Minibinder design against zebrafish TMX3a

The target is the thioredoxin domain of protein disulfide-isomerase tmx3a from Danio rerio.

Target sequence: YVEGLDDKFTEFRQNELWLVEFYAPWCAYCHTFEPVWTEVGAELKSLGSPVNVGKIDTTAHTSIATEFNIRGYPTIKLFKGDLSFDYKGPRTKDGIIEFTNRVSG

Starting design, a 72-residue minibinder: SEEERVERVAERVVEMLKEHEGQYGPAEEAFKYIRRRFKDEELIKEVIRRTYERLGVDKEKAGEVVKYFMSQ

The predicted pose of the binder on its target:
């Protein structure tokens, strides 16, 4: 339930809600966080949420890191049309889902 | 010994990566540091592997990090 994204993400998100993890292969916290991100995707799907969940390797797609001003990893953003919202809370399933429901709703 | 060098360098790299919690911007500097200390690719790989295992990354995922750095 987590989509792997590429540079085309900027083209297709306009009419959708997207919760995105920006990661790097060298990021240790990104690796230990992966099970949590998987659970987020599964739980939002199980809840019937309209929010699409994805992840993108910014070292493979450096224009994306520049466009969204990604300065650290993992970075979690919710995209609501042209607006984006940074998640700054604990990197837990419950915290991320609470944020997602609050901001997307 | 080489074992002691590998372990000492891995400990130093863990410190370098932790200096800015939540930010791993200078991963390139950490890799350069390893390459200055070792010429043998298998030793470089072992240092990287130990570094990421010390950071809590399991062996399989640490292997993925090794592959990333060796492709750079």
């Amino acid at each position: 339930y987590v989509e792997g994204l590429d540079d085309k993400f900027t083209e297709f998100r306009q009419n959708e809600l997207w919760l995105v993890e920006f990661y790097a292969p060298w990021c240790a916290y990104c690796h230990t966080f992966e099970p949590v991100w998987t659970e987020v995707g599964a739980e939002l799907k199980s809840l019937g949420s309209p929010v699409n969940v994805g992840k993108i390797d910014t070292t493979a797609h450096t224009s994306i890191a520049t466009e969204f001003n990604i300065r650290g990893y993992p970075t979690i953003k919710l995209f609501k049309g042209d607006l984006s919202f940074d998640y700054k809370g604990p990197r837990t399933k419950d915290g991320i889902i609470e944020f997602t429901n609050r901001v997307s709703g | 010994s080489e074992e002691e060098r590998v372990e000492r360098v891995a400990e130093r790299v863990v410190e370098m990566l932790k200096e800015h919690e939540g930010q791993y911007g200078p991963a390139e500097e950490a890799f350069k540091y390893i390459r200055r200390r070792f010429k043998d690719e298998e030793l470089i790989k072992e240092v990287i592997r130990r570094t990421y295992e010390r950071l809590g990354v399991d062996k399989e995922k640490a292997g993925e990090v090794v592959k990333y750095f060796m492709s750079q």

Every structure and binding outcome here comes from computation, and none from experiment.

Round 1. The binder is mutated from Q to N at position 23, a loop site where the glutamine only grazes target R71. The change is predicted to be neutral, and the starting design remains the running best. N23 brushes target W26 and R71. Neither amide makes a firm contact, which probably explains why shortening the side chain matters so little.

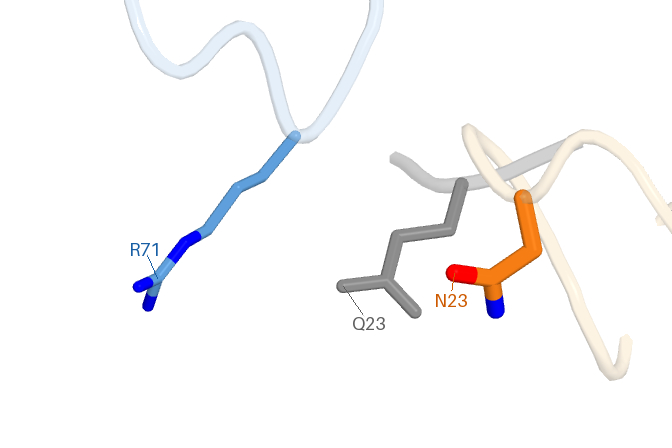
Q to N at position 23 near target R71, with the old binder laid onto the new pose, the old side chain in gray, the new one in orange and the target in blue. The close-ups each come from a single predicted structure, whose polar contacts are dashed; only those that persist from model to model count as bonds in the text.

Round 2. Two mutations come together: Y to M at position 52 and V to Y at position 57. Binder Y52, in helix 3, hydrogen-bonds to the backbone of target W26 and rests against W26 and A28, while V57, in the following loop, lies against target A28 and H31. The variant is far less likely to bind, by the model, and is dropped. It has no reliable placement on the target. Methionine cannot replace the hydroxyl's hydrogen bond, and tyrosine may be too large for the valine's place, so either could be responsible.

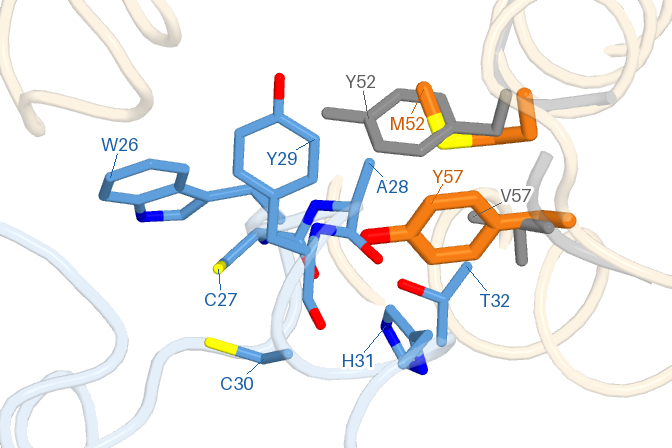
Y to M at position 52 and V to Y at position 57, with the variant laid onto the earlier design's pose beside target W26 through T32.

Round 3. In helix 4, the mutation is K to Y at position 61. The lysine lies along target H31 and forms a salt bridge with target E34. The result is a predicted gain, and Y61 enters the running best. The tyrosine hydrogen-bonds to the backbone of target P25 and C27 and sets its ring against A28 and H31. Binder D58 picks up a hydrogen bond to H31, while binder V65 loses contact with that histidine. A rigid ring fitted to this surface seems to be worth more than a flexible salt bridge.

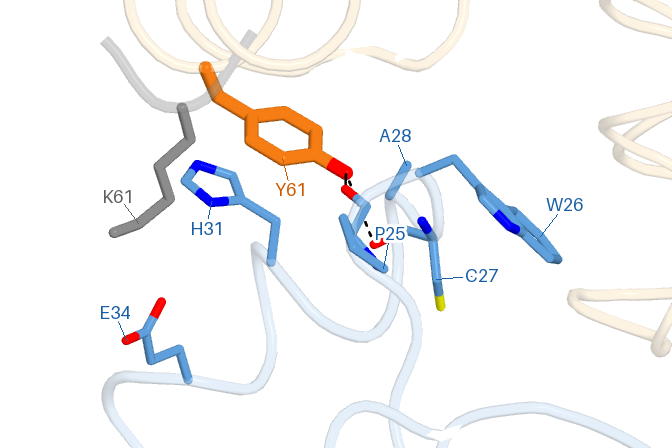
K to Y at position 61, with target P25, W26, C27, A28, H31 and E34.

Round 4. Helix 3 is changed from V to A at position 47, where the valine has no lasting contact with the target. The calculation shows no preference, so V47 stays. The alanine is also out of contact, and the modelled fold apparently tolerates the smaller side chain.

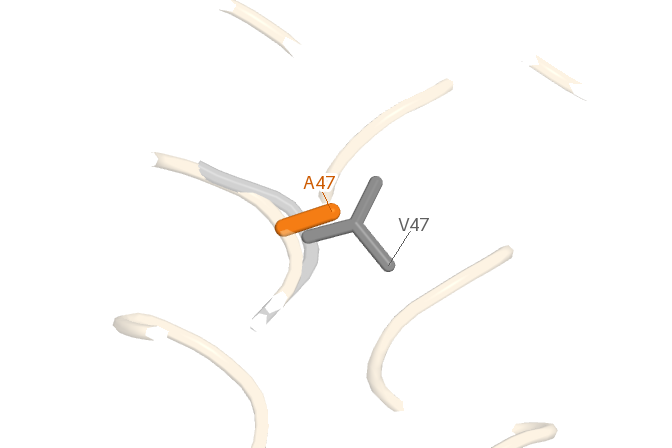
V to A at position 47, with no target residue near enough to be drawn.

Round 5. This round pairs Q to F at position 23 with F to Y at position 69. Binder Q23 lightly touches target R71 and G72, and F69, in helix 4, leans on target W26. The pair is expected to reduce affinity and is not kept. F23 now lies against R71, and Y69 still meets W26. These contacts offer no clear cause for the loss, and it cannot be assigned to either mutation.

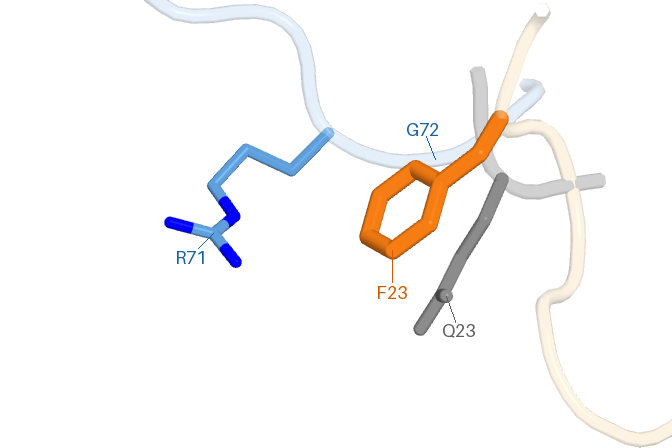
Q to F at position 23, with target R71 and G72.

Round 6. The mutation is Y to N at position 68, in helix 4, where the tyrosine ring covers target P25 and W26. It is predicted to be strongly deleterious, and the running best is unchanged. The model no longer settles on a bound arrangement. Proline and tryptophan both pair well with aromatic faces, and a short, polar asparagine probably cannot supply the surface they need.

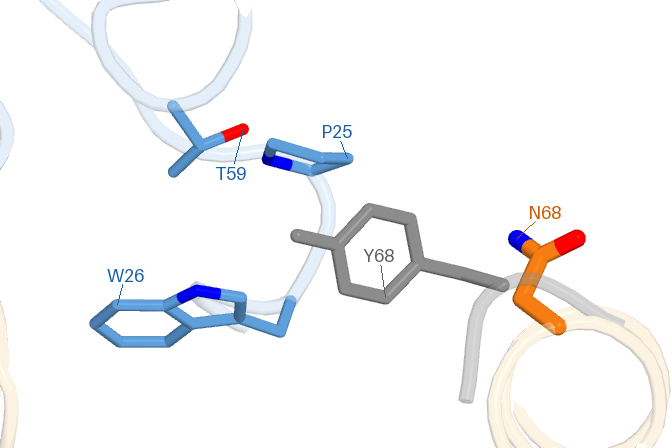
Y to N at position 68, with target P25, W26 and T59.

Round 7. The mutations are K to E at position 18 and Y to W at position 68. Binder K18, in helix 1, is away from the interface, while Y68 sits on target P25 and W26. The calculation favors the pair, and both are carried forward. W68 keeps those contacts and extends to target T59, and E18 makes none. Binder F31 takes over from F69 against target W26, and binder V57 leaves target A28. The larger ring is the likelier source of the gain, consistent with round 6, although the charge reversal is not tested separately.

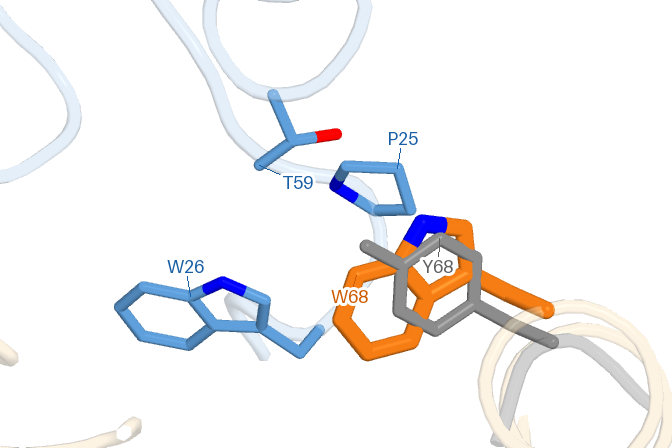
Y to W at position 68, with target P25, W26 and T59.

Round 8. Helix 2 receives Y to W at position 24 and F to L at position 31. Binder Y24 makes only glancing contact with target W26 and Y73, and F31 presses on W26. This is a predicted loss, so neither is kept. W24 lies against target W26 and T59, but L31 has no steady hold on the target, and binder F69 returns to W26. The missing phenyl ring may cost more than the tryptophan adds, though the two effects are not separated.

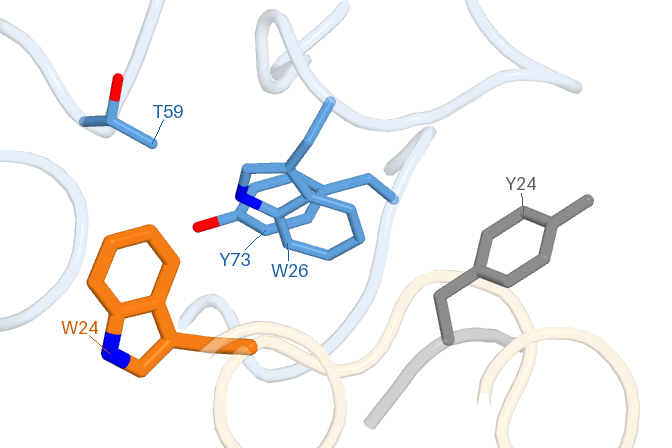
Y to W at position 24, with the old binder laid onto the new pose near target W26, T59 and Y73.

Round 9. Here Y to R at position 24 accompanies F to L at position 31. As before, the tyrosine skims target W26 and Y73, and the phenylalanine rests on W26. The variant is disfavored by the calculation and set aside. R24 lies against target Y73, L31 again falls out of contact, and binder F69 again meets W26. The leucine is common to this round and round 8, which makes it the main suspect without clearing the arginine.

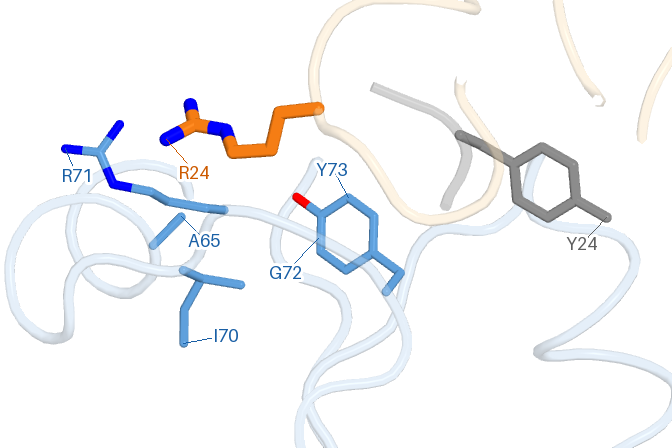
Y to R at position 24, with the old binder laid onto the new pose near target A65 and I70 through Y73.

Round 10. The binder takes D to I at position 58 and Y to F at position 61. The loop residue D58 hydrogen-bonds to target H31, and Y61 bonds to the backbone of target P25 and C27 while contacting A28 and H31. A large predicted loss follows, and the running best stands. I58 hardly reaches H31, F61 lies against C27, A28 and H31, and binder V57 shifts from H31 to A28. Neither new side chain can form hydrogen bonds, which plausibly explains the loss, but this round cannot say which position matters more.

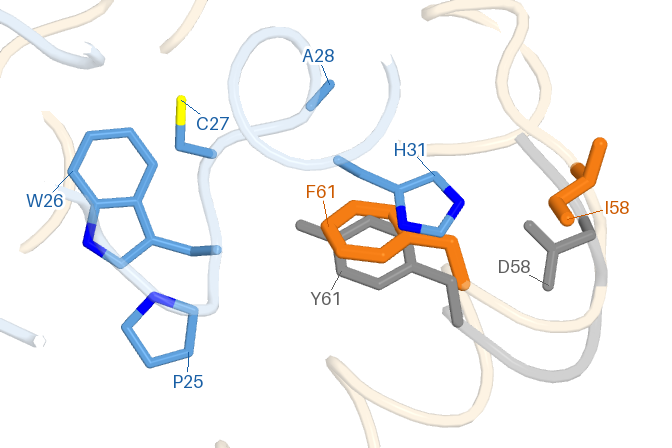
D to I at position 58 and Y to F at position 61, with target P25 through A28 and H31.

Round 11. The changes are G to A at position 25 and Y to T at position 61. Binder G25, in helix 2, has no stable target contact, whereas Y61 spans the target's P25 and C27 backbone, A28 and H31. The pair is expected to reduce affinity sharply and is discarded. A25 grazes target W26 and R71, and T61 retains only H31. Binder D58 loses its hydrogen bond and V65 its contact with W26, while V57 regains A28. Threonine is probably too short to stand in for the ring, though the alanine may also contribute.

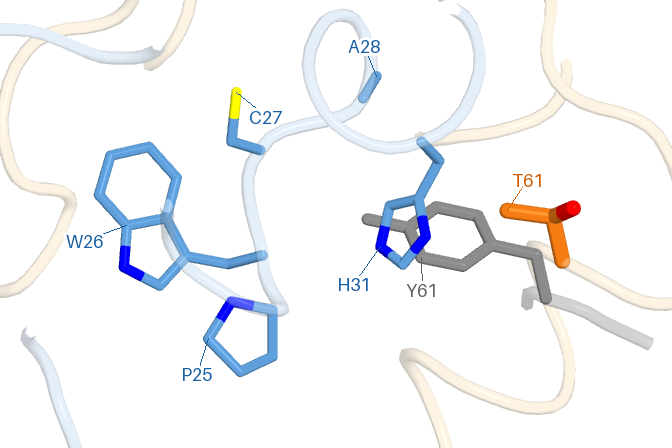
Y to T at position 61, with target P25 through A28 and H31.

Round 12. Adjacent binder residues change: Q to R at position 23 and Y to R at position 24. Q23 just reaches target G72, and Y24 sits loosely by target W26 and Y73. The new design is more likely to bind, by the model, and becomes the running best. R23 only brushes W26, R71 and G72. R24, however, hydrogen-bonds to the backbone of target I70, pairs its own backbone with that of R71, and lies along R71 and Y73. Arginine's reach and hydrogen-bond donors appear to suit this target loop. The same residue makes no such bonds in round 9, so it may depend on having F31, R23 or both.

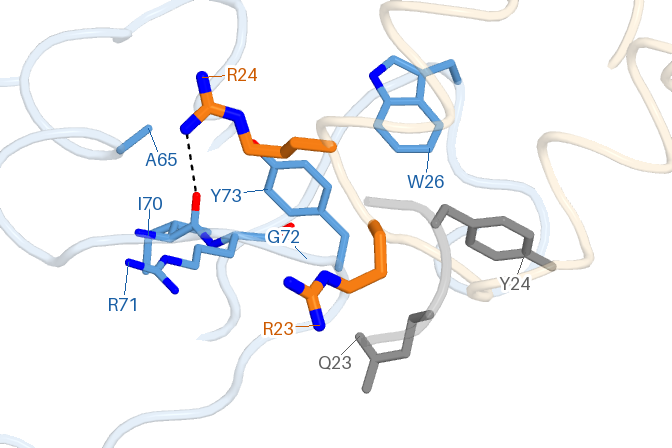
Q to R at position 23 and Y to R at position 24, with the old binder laid onto the new pose near target W26, A65 and I70 through Y73.

Round 13. The only mutation is F to M at position 31, where the binder's phenyl ring meets target W26. It is predicted to be deleterious, and F31 is retained. M31 still contacts W26, so the difference presumably lies in the quality of the fit. A flexible methionine may support the indole less well than a flat ring does.

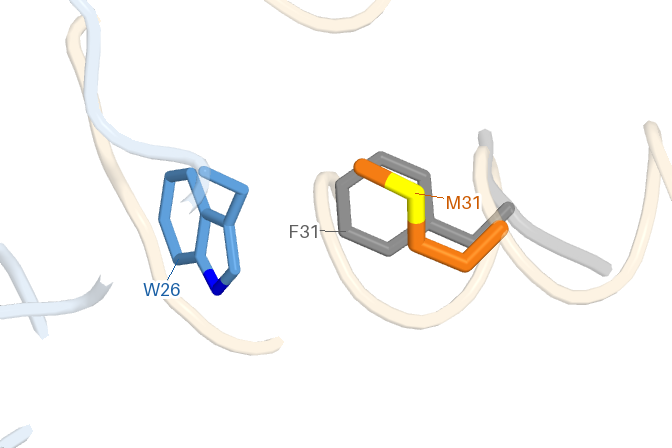
F to M at position 31, with target W26.

Round 14. This variant combines L to I at position 55 with Y to F at position 61. Binder L55, in helix 3, is at the edge of target A28. Y61 hydrogen-bonds to the backbone of target P25, C27 and A28 and contacts A28 and H31. Predicted binding is about the same, so the running best keeps L55 and Y61. I55 remains marginal, and F61 lies against P25, C27, A28 and H31 without the hydrogen bonds. The ring therefore seems to matter more than its hydroxyl. That points to the loss of D58 as the likelier cause in round 10, although the surrounding design differs.

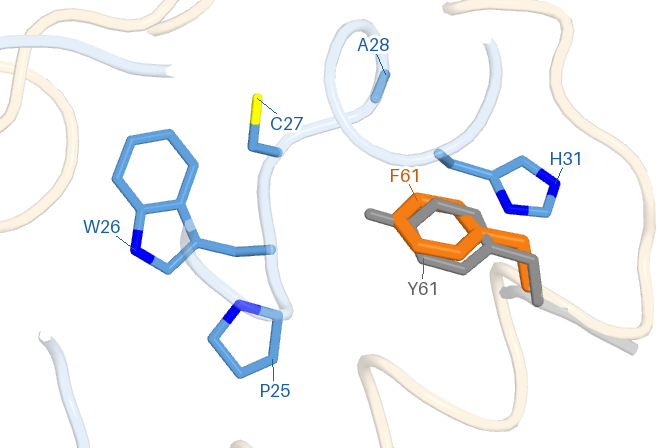
Y to F at position 61, with target P25 through A28 and H31.

Round 15. The mutations are E to P at position 21 and E to R at position 46. Binder E21, in a loop, rests against target Y29, and E46, in helix 3, is clear of the target. Together they are expected to enhance affinity, and both join the running best. Neither P21 nor R46 makes a steady target contact, so the contacts do not explain the gain. Proline might stiffen the loop leading to R23 and R24, or the change in charge might help, but both ideas are conjecture.

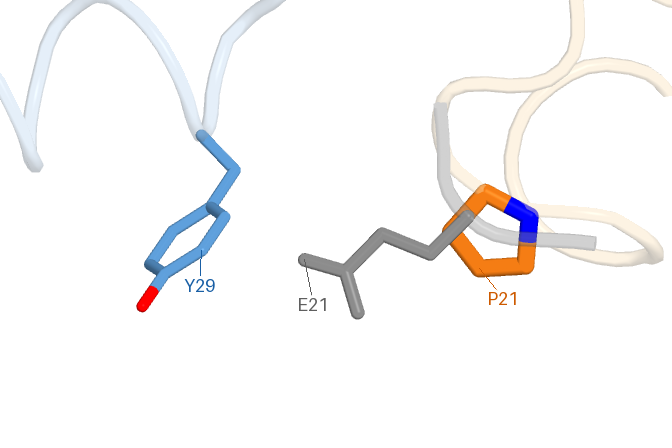
E to P at position 21, with target Y29.

Round 16. Two side chains shrink, through A to G at position 30 in helix 2 and V to A at position 66 in helix 4. Neither original residue holds a contact with the target. The calculation disfavors the variant, which is dropped. The replacements make no contacts either, but binder W68 loses a hydrogen bond to target T59. Glycine tends to weaken helices and a smaller side chain can loosen packing, so the effect is probably indirect.

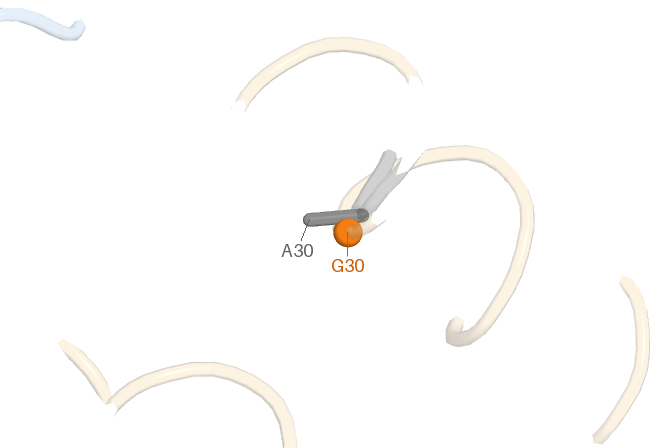
A to G at position 30, with no target residue near enough to be drawn.

Round 17. The binder is changed from A to G at position 30 and from F to Y at position 31. A30 does not engage the target, while F31 lies against target W26. The variant is much less likely to bind, by the model, and is not adopted. Neither new residue keeps a target contact. Binder R24 gives up its hydrogen bonds to I70 and R71 and its packing with R71, and meets W26 instead, while binder Y52 and L55 settle against target A28. Disturbing helix 2 seems to undo its hold on the target loop, and either mutation could be the cause.

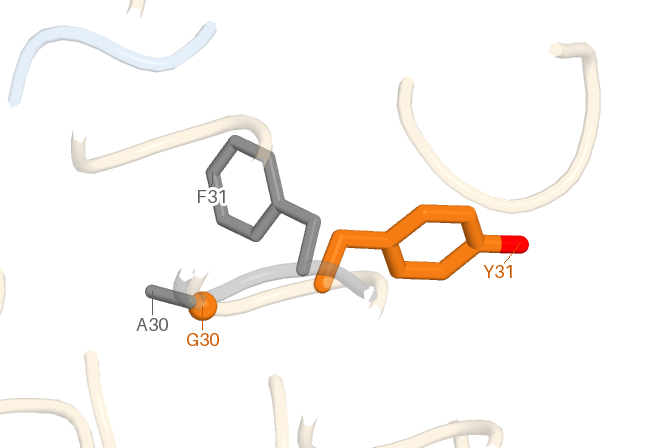
A to G at position 30 and F to Y at position 31, with the old binder laid onto the new pose and no target residue near enough to be drawn.

Round 18. F to M at position 31 is tried on the running best that now carries P21 and R46, again replacing the ring beside target W26. This time the predicted loss is large, and F31 stays. M31 touches W26, but binder V65 no longer does. Together with round 13, this suggests that phenylalanine helps organize the packing around the target's tryptophan.

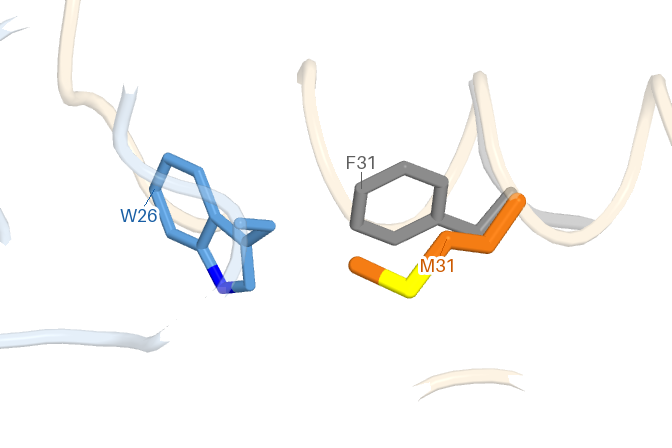
F to M at position 31, shown beside target W26.

Round 19. F to Y at position 31 is paired with S to A at position 71. Binder F31 sits against target W26, and S71, near the end of helix 4, has no regular target contact. The pair is strongly disfavored by the calculation and is not carried forward. Y31 still meets W26, A71 makes no contact, and binder P21 comes against target Y29, none of which accounts for the loss. Both variants with Y31 fare poorly, so its hydroxyl may be unwelcome in a nonpolar site, though it is never tested alone.

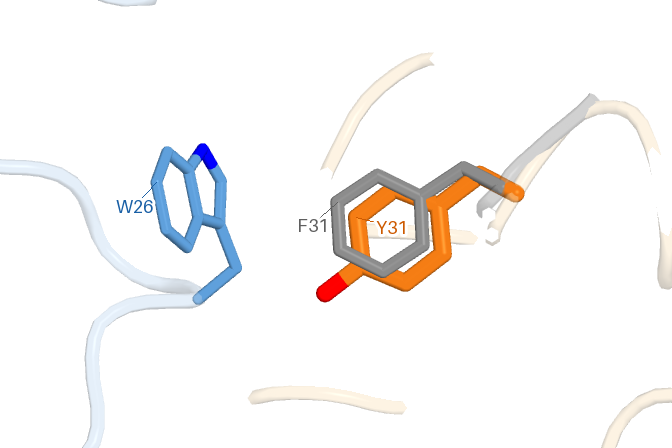
F to Y at position 31, with target W26.

The best design overall comes from round 15. It carries E18, P21, R23, R24, R46, Y61 and W68, has a confidently modelled interface, and is predicted to be far more likely to bind than the starting design.

Final sequence: SEEERVERVAERVVEMLEEHPGRRGPAEEAFKYIRRRFKDEELIKRVIRRTYERLGVDKEYAGEVVKWFMSQ

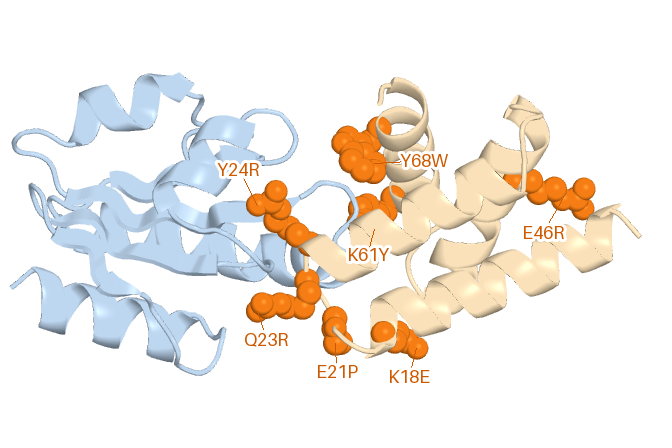
The whole final complex, with the target in pale blue, the binder in pale orange and the side chains that differ from the start as orange spheres.

The predictions favor a binder that surrounds target W26 with nonpolar and aromatic side chains, here A27, F31, Y52, V65 and W68. Binder position 68 does best with a large ring, and tryptophan there also covers target P25 and hydrogen-bonds to T59. Position 31 prefers phenylalanine: methionine is disfavored on its own, as is every variant containing leucine or tyrosine there. Y52 adds a hydrogen bond to the W26 backbone.

Along target P25 to H31, the calculation favors an aromatic ring at binder position 61, with the hydroxyl apparently optional, and a hydrogen-bonding partner for H31 such as D58. At the target loop from I70 to Y73, it favors binder R24 alongside R23, with R24 bonding to the target backbone and the backbone of binder G22 pairing with Y73.

The predictions argue against short polar side chains at binder positions 61 and 68. They also advise caution with isoleucine at 58, glycine at 30, and replacing Y52 and V57, although those mutations are tested only in pairs.